Scientist: The target is the Regulator of ribonuclease activity B domain-containing protein from Bacillales, possibly one domain of it: MNLFSRKFPNDEDGQVLKMLYKQGVDFKELQNVDFFVAVPDKNSGESLLITLKNKDFNCELVQDDETKEWTCYCFVRMLLNHQDIIDVQKQLDELSKPYGGYSDGWGVMVD

The starting binder is a nanobody: QVQLVESGGGMVQPGGSLRLSCAASGFIFYLNFMSWVRRAPGKGPEWVSTISHNSRLRSYADSVKGRFTISRDNAKNTLYLQMNSLKPEDTALYYCATTFLLSKDNFGHWGQGTQVTVSS

Modelled complex:
């Protein structure tokens, strides 16, 4: 038995969760999880924000100064559960497709 | 113990380049947005640049856009600032800081700073 590991899936999301767990993040507490949704331009992002608001997501439209790419930047208060992280990313990905968008990663914020 | 240690400062001529580094320890680096903040002689702190925890969002003060590039290496717990086309007005003590989201004035932990001096 490996005393240092809780099993995590080997995908990109699982690797992030493993690193957070090893560094002492409390998986039994709700965390401020943020999600990134890429969109091709400002107008697409504004339209997507309306859709996301109607689904009760808390998001804002921001632009990366380096690439000039647009992102809907969303926050969810949730537990750090692998399937739930995947499910939120899939939901955001599907909601963004009519606007040419896609799910573009996630993170955890300190309060 | 939280530590942010800046390095890479020095003296350069106008038009020169420097690359600043900030080594982080004692906290979970990739839970944090990170910023560079500078303090010129006789002035208060001025926000320079911010990068999100996953590097997807980067923002810059208008005075440095196109000249400075922020980056991070989460495997090494290190923040960087590549400074090109330096001007005398870039002379300042440069600090690495943890930042609440994309805030330009809400910083948590700070380093001790590294001096950048641009003069002919």
């Amino acid at each position: 038995m490996n005393l240092f590991s809780r099993k995590f899936p080997n995908d990109e999301d699982g690797q992030v969760l493993k690193m957070l767990y090893k560094q002492g993040v409390d998986f039994k507490e709700l965390q401020n999880v943020d999600f990134f949704v890429a969109v091709p331009d400002k107008n697409s992002g504004e339209s997507l924000l309306i859709t996301l608001k109607n689904k009760d997501f808390n998001c804002e439209l921001v632009q990366d100064d380096e690439t000039k790419e647009w992102t809907c930047y969303c926050f969810v208060r949730m537990l750090l559960n692998h399937q739930d992280i995947i499910d939120v990313q899939k939901q955001l990905d599907e909601l963004s497709k009519p606007y040419g968008g896609y799910s573009d990663g996630w993170g955890v914020m300190v309060d | 113990q939280v530590q942010l240690v800046e390095s890479g400062g020095g003296m350069v001529q106008p038009g020169g380049s420097l690359r600043l580094s900030c080594a982080a320890s004692g906290f979970i680096f990739y839970l944090n947005f990170m910023s560079w903040v500078r303090r010129a002689p006789g002035k208060g702190p001025e926000w320079v640049s911010t990068i999100s925890h996953n590097s997807r969002l980067r923002s810059y003060a208008d005075s440095v856009k196109g000249r400075f590039t922020i980056s991070r290496d989460n495997a090494k717990n290190t923040l960087y600032l590549q400074m090109n086309s330096l001007k005398p007005e870039d002379t300042a003590l440069y600090y690495c800081a943890t930042t609440f989201l994309l805030s330009k004035d809400n910083f948590g932990h700070w380093g001790q700073g590294t001096q950048v001096t641009v003069s002919s």

Colleague: All structures and binding outcomes here are predictions, with no measurements behind them.

Scientist: Numbering sequentially along each chain, binder L101 in CDR3 rests on target F75, while L102 grazes target V62, and S59 in CDR2 grazes target D65. Does S59G/L101T/L102I make a better binder?

Colleague: No, a far worse one is predicted, with no reliable binding mode. Threonine may cover F75 too poorly, or glycine may loosen CDR2, but the mutations can't be separated.

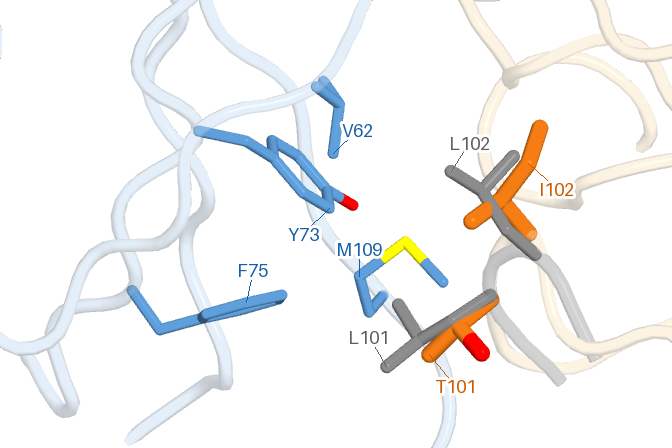
L101T/L102I is overlaid on the baseline pose near target V62, Y73 and F75, with old side chains gray, new ones orange and target residues blue. The close-ups each come from a single predicted structure, whose polar contacts are dashed; a bond that most other predictions lack is treated as absent in the text.

Scientist: Binder L31 in CDR1 sits among target V25, V108 and V110. R56 in CDR2 touches target F36, forms a salt bridge with target D104 and hydrogen-bonds to its backbone. Suppose L31M/R56Y were present. Would binding be poorer?

Colleague: Yes, it is predicted to be far poorer, and the binder can't be placed with confidence. Tyrosine has no positive charge for the salt bridge, and flexible methionine may suit the valines less well. Either could be responsible.

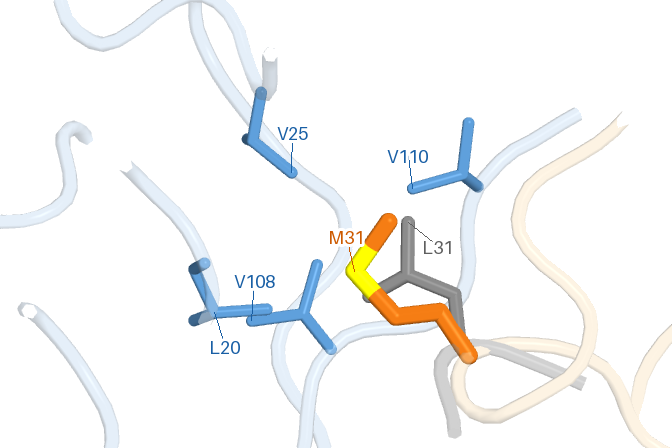
L31M is shown with target L20, V25, V108 and V110.

Scientist: In CDR2, binder N54 touches target F36. Binder R58 pairs with the charge of target D64, contacts E66, and makes backbone hydrogen bonds with D64 and D65. Would N54I/R58Y make the binder better?

Colleague: Probably not; it looks far worse in the prediction, and no trustworthy pose emerges. Removing a positive charge beside this acidic stretch is a plausible cause, though N54I may contribute.

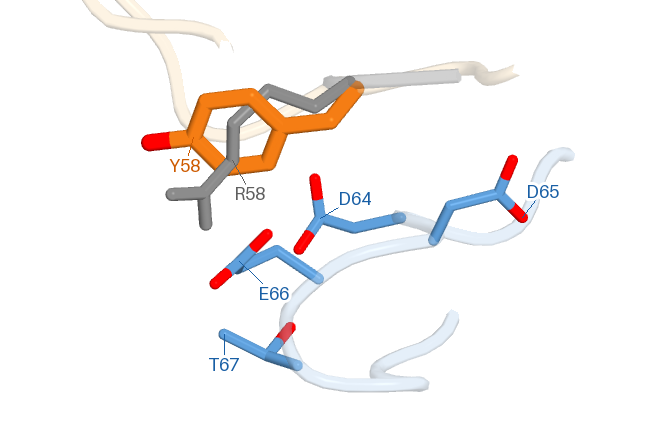
R58Y is overlaid on the baseline pose beside target D64, D65, E66 and T67.

Scientist: Judge L101Y, which replaces the binder leucine lying against target F75: does binding drop?

Colleague: No, predicted binding climbs, and this becomes the baseline. Y101 lies against target E60, Y73 and M109 and hydrogen-bonds to E60. Tyrosine seems suited to this mixed surface, offering a ring to the nonpolar side chains and a hydroxyl to the acid.

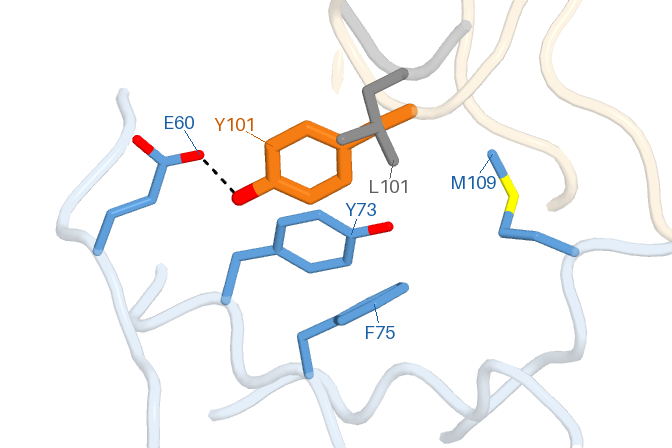
L101Y is shown with target E60, Y73, F75 and M109.

Scientist: Binder N32 in CDR1 only brushes target V110. Does N32F make this a better binder?

Colleague: No, it's predicted to be about the same, so the baseline keeps asparagine. Phenylalanine makes fuller contact with V110, while binder framework residue Y60 stops resting against target E66. The gain and loss may offset each other.

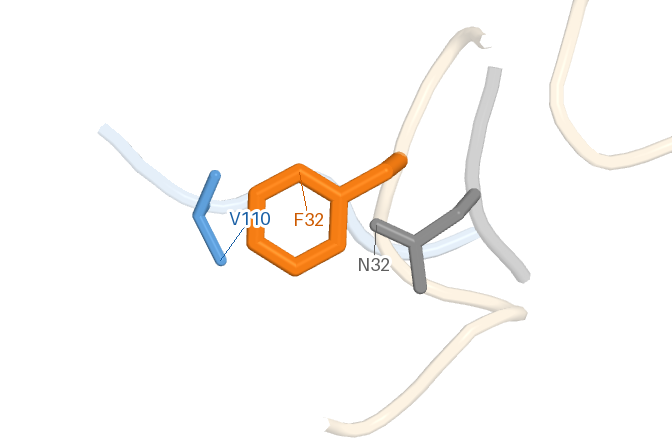
N32F is shown beside target V110.

Scientist: Binder Y30, also in CDR1, leans on target M19, and N32 still skims target V110. Suppose Y30S/N32Y were present. Would it be a poorer binder?

Colleague: No, a better one is predicted, and both mutations carry forward. S30 hydrogen-bonds to target Q23 and Y32 covers target V110, although binder H53 and L57 lose contact with target F36. A small polar residue may suit the helix around Q23, but neither mutation can take the credit alone.

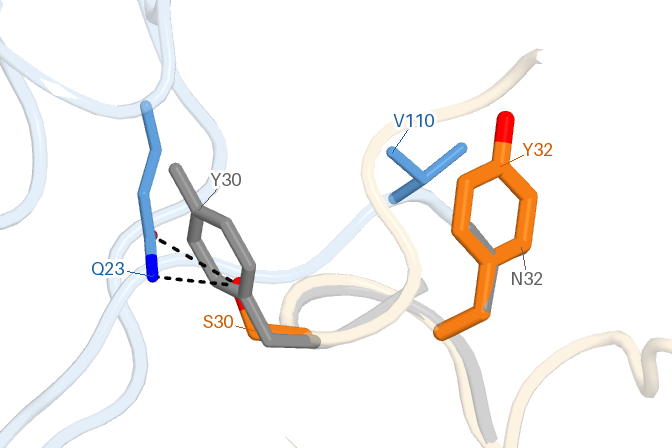
Y30S/N32Y is shown near target Q23 and V110, with the previous binder overlaid on the new pose.

Scientist: Binder R56 holds target D104 and touches F36, while its neighbor L57 meets target V62 and Y73. Would R56L/L57I make the binder better?

Colleague: Probably not; the computed result is worse. L56 still touches F36, I57 reaches F36, V62 and Y73, and binder H53 gains contact with target D34 and F36. But the salt bridge and hydrogen bond to D104 vanish, and the added packing apparently can't repay that loss.

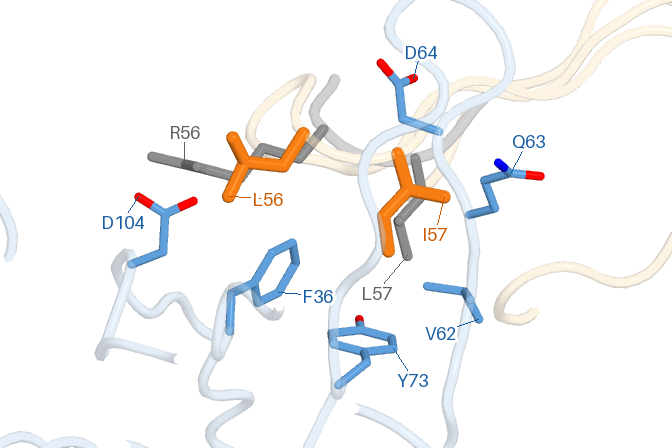
R56L/L57I is shown with target F36, V62, Y73 and D104.

Scientist: Binder Y32 covers target V110. Binder Y101 hydrogen-bonds to target E60 and lies against it, Y73, F75 and M109. Judge Y32F/Y101G: does binding drop?

Colleague: No, modelled binding climbs, making this the baseline. F32 keeps the V110 contact, G101 only brushes target M109 and D111, and binder L57 regains target F36. These contacts don't readily explain the gain. Glycine might let CDR3 relax, or phenylalanine might suit V110 better.

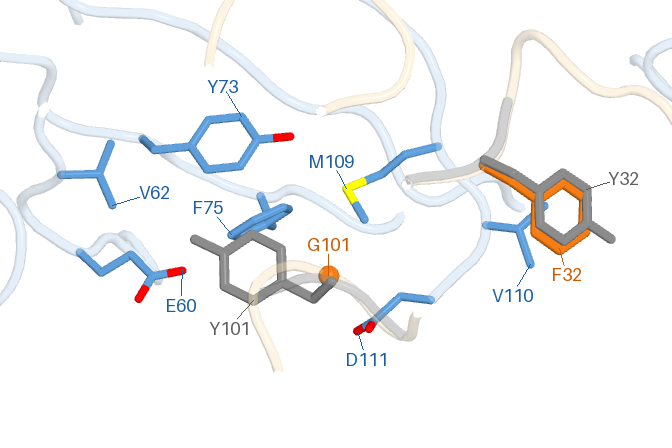
Y32F/Y101G is shown with target E60, Y73, F75, M109, V110 and D111.

Scientist: Binder F33 in CDR1 sits against target Y73 and M109, and binder L102 against target V62. Does F33I/L102M make a better binder?

Colleague: No, a far worse one is expected. I33 keeps M109 but loses Y73, and M102 trades V62 for Y73. Position 33 may need an aromatic ring to span its partners, though the methionine could also be costly.

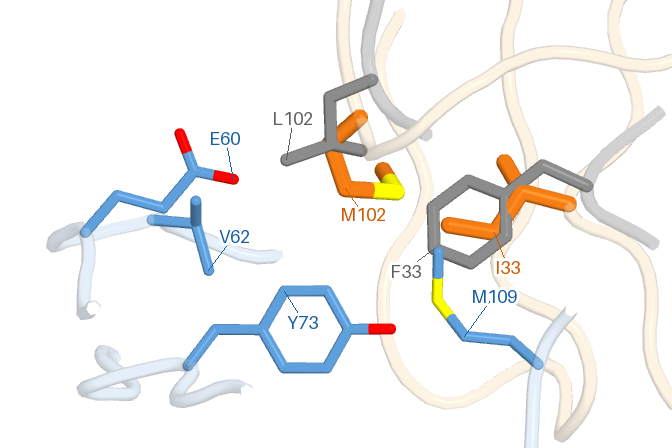
F33I/L102M is shown with target E60, V62, Y73 and M109.

Scientist: Binder L31 nestles among target V25, V108 and V110, and its backbone hydrogen-bonds to that of V110. Binder H53 in CDR2 hydrogen-bonds to target D34 and touches M109. With L31I/H53Q present, would binding be poorer?

Colleague: Yes, far poorer in the prediction, and the binder sits differently. I31 now meets target E12, Q15 and V16, while Q53 hardly reaches target D104 and G105. One or both original residues probably help anchor the baseline pose.

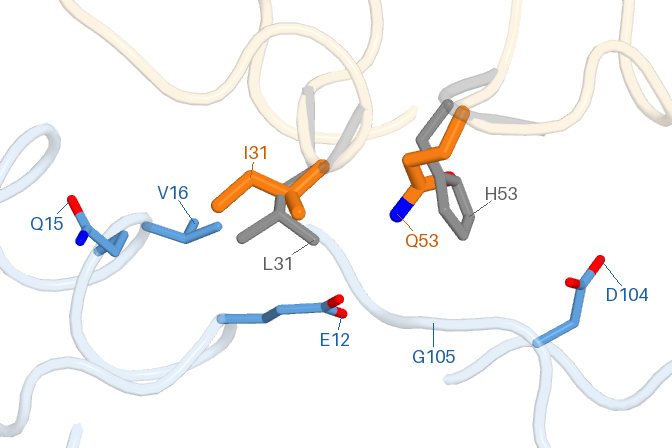
L31I/H53Q is shown near target E12, Q15, V16, D104 and G105, with the previous binder overlaid on the new pose.

Scientist: Binder F33 contacts target Y73 and M109. In CDR3, F100 rests on target D111, and G101 grazes target M109 and D111. Would F33W/F100N/G101Y make the binder better?

Colleague: Probably, yes; it is predicted to improve and becomes the baseline. W33 keeps the old contacts and adds a hydrogen bond to Y73. Y101 again bonds to target E60 and lies against Y73 and F75. N100 only skims D111, but the backbones of binder Y101 and L102 now hydrogen-bond to it, and L102 also rests against it. The smaller residue at 100 may let the loop settle there, although the gain belongs to the mutations together.

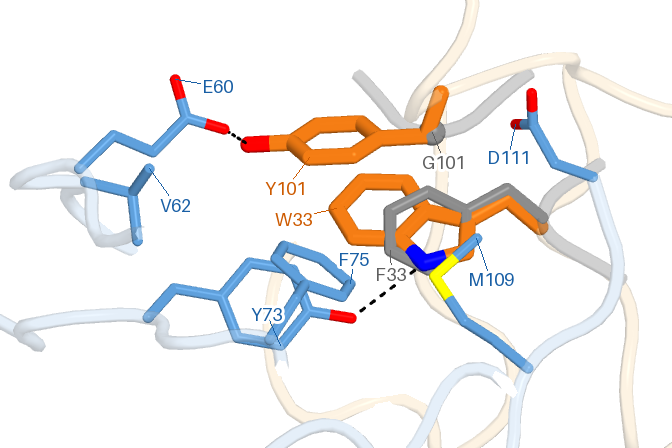
F33W/G101Y is shown with target E60, Y73, F75, M109 and D111.

Scientist: Binder F32 covers target V110, and binder Y101 engages target E60, Y73, F75 and D111. Judge F32M/Y101L: does binding drop?

Colleague: Yes, predicted binding drops steeply. M32 keeps V110, and L101 keeps Y73 and F75 but loses E60 and D111. Binder L102 also lets go of D111, despite gaining target V62, and W33 loses its hydrogen bond to target Y73. Losing this polar network is the likely cost, though F32M may share the blame.

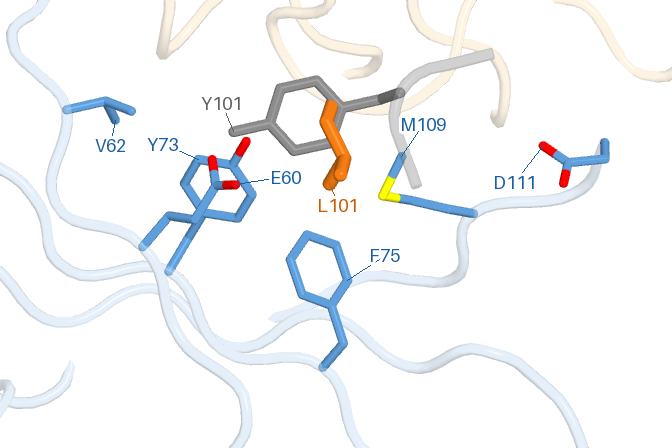
Y101L is shown with target E60, Y73, F75 and D111.

Scientist: Binder I28 in CDR1 lies against target Q23 and G24. N54 touches target F36, and S59 brushes target D65. Does I28V/N54Q/S59D make a better binder?

Colleague: No, a far worse one is predicted, in a different pose. V28 just reaches target Q15, and neither Q54 nor D59 holds a stable contact. The target's acidic loop around D65 might repel the new aspartate, but the cause isn't isolated.

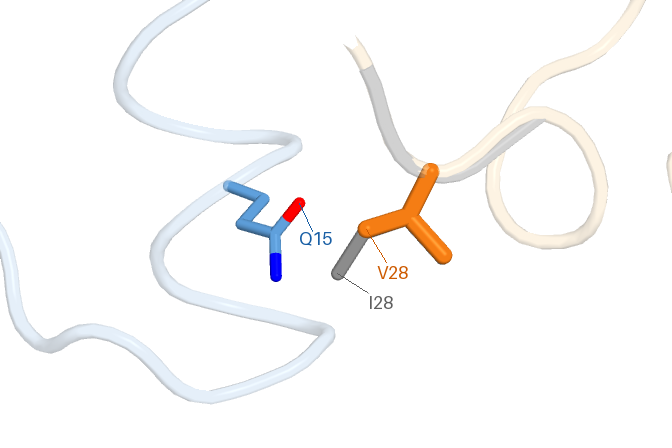
I28V is shown near target Q15, with the previous binder overlaid on the new pose.

Scientist: Binder N100 makes only glancing contact with target D111. Suppose N100K were present. Would it be a poorer binder?

Colleague: Yes, a far poorer one by prediction. Despite its opposite charge, lysine only grazes D111 and forms no salt bridge. Binder Y101 and L102 gain contact with target M109 and V62 respectively, but lose their backbone bonds to D111, and W33 loses its bond to target Y73. The long side chain seems to disturb how CDR3 sits.

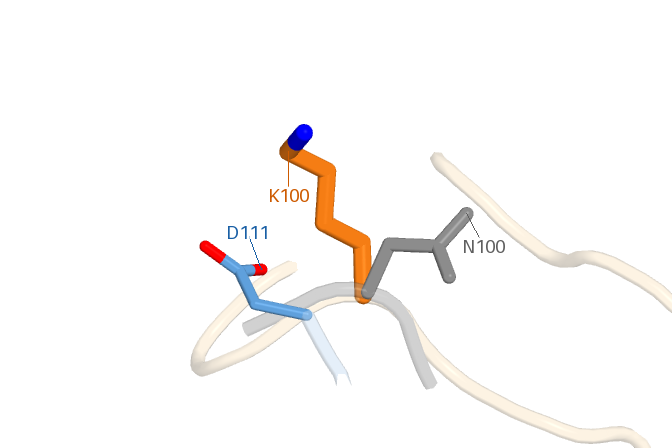
N100K is shown beside target D111.

Scientist: Binder L57 sits among target F36, V62 and Y73. N100 skims target D111, to which the backbone of binder S103 in CDR3 hydrogen-bonds. Would L57H/N100Y/S103T make the binder better?

Colleague: Probably not; it looks far worse, with no dependable computed pose. Polar histidine may suit that hydrophobic patch poorly, or the bulkier CDR3 residues may crowd the loop near D111.

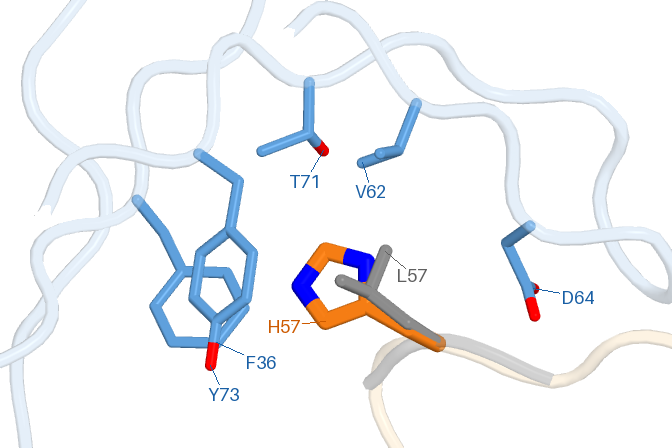
L57H is overlaid on the baseline pose near target F36, V62, T71 and Y73.

Scientist: Binder Y101 bonds to target E60 and D111 and lies against Y73 and F75. Judge Y101I alone: does binding drop?

Colleague: Yes, modelled binding drops sharply. I101 scarcely touches Y73, and binder L102 loses its hold on D111. Isoleucine can't offer E60 a hydroxyl, but neither can glycine, which appears in an improved variant. So branching close to the backbone may also hinder the loop, or tyrosine may matter more alongside W33 and N100.

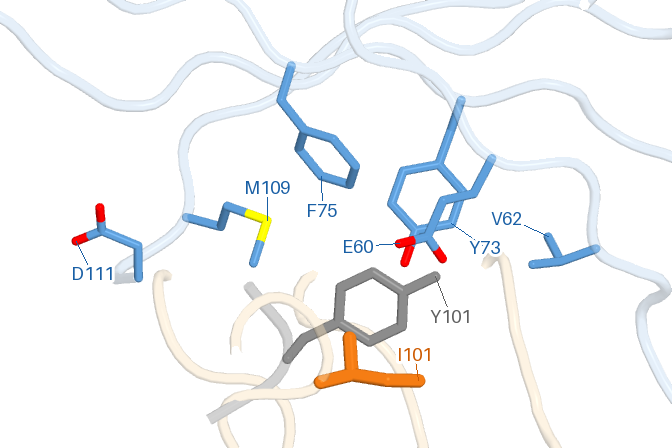
Y101I is shown with target E60, Y73, F75 and D111.

Scientist: Which design comes out best overall?

Colleague: The baseline reached with F33W/F100N/G101Y. It differs from the start by Y30S/N32F/F33W/F100N/L101Y and is predicted to bind far better, with a confidently modelled interface.

Its sequence is: QVQLVESGGGMVQPGGSLRLSCAASGFIFSLFWMSWVRRAPGKGPEWVSTISHNSRLRSYADSVKGRFTISRDNAKNTLYLQMNSLKPEDTALYYCATTNYLSKDNFGHWGQGTQVTVSS

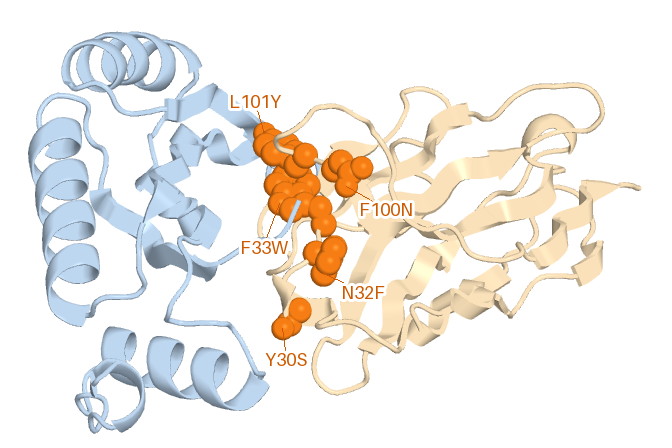
The whole final complex is shown with the target pale blue, the binder pale orange and side chains that differ from the start as orange spheres.

Scientist: What does this target want from a binder?

Colleague: The predictions favor hydrophobic cover for its exposed strands, with polar partners for the surrounding acids. In CDR1, that means I28 and a small polar S30 beside target Q23, L31 and F32 around target V110, and a large aromatic W33 against target Y73 and M109.

In CDR2, they favor H53 bonding to target D34, N54 beside target F36, and a nonpolar L57 on the target's F36, V62 and Y73 patch. Binder arginines 56 and 58 pair with target D104 and D64, while framework Y60 bonds to target D65 and E66.

In CDR3, they favor a compact N100, with Y101 and K104 engaging target E60 and the backbone from 101 to 103 bonding to target D111.

The clearest things to avoid, by prediction, are lysine at binder position 100 and leucine or isoleucine at 101. Variants that remove either arginine, lose the ring at 33, or replace L31, H53, N54, L57 or S59 also fare worse, though those warnings rest on combined mutations.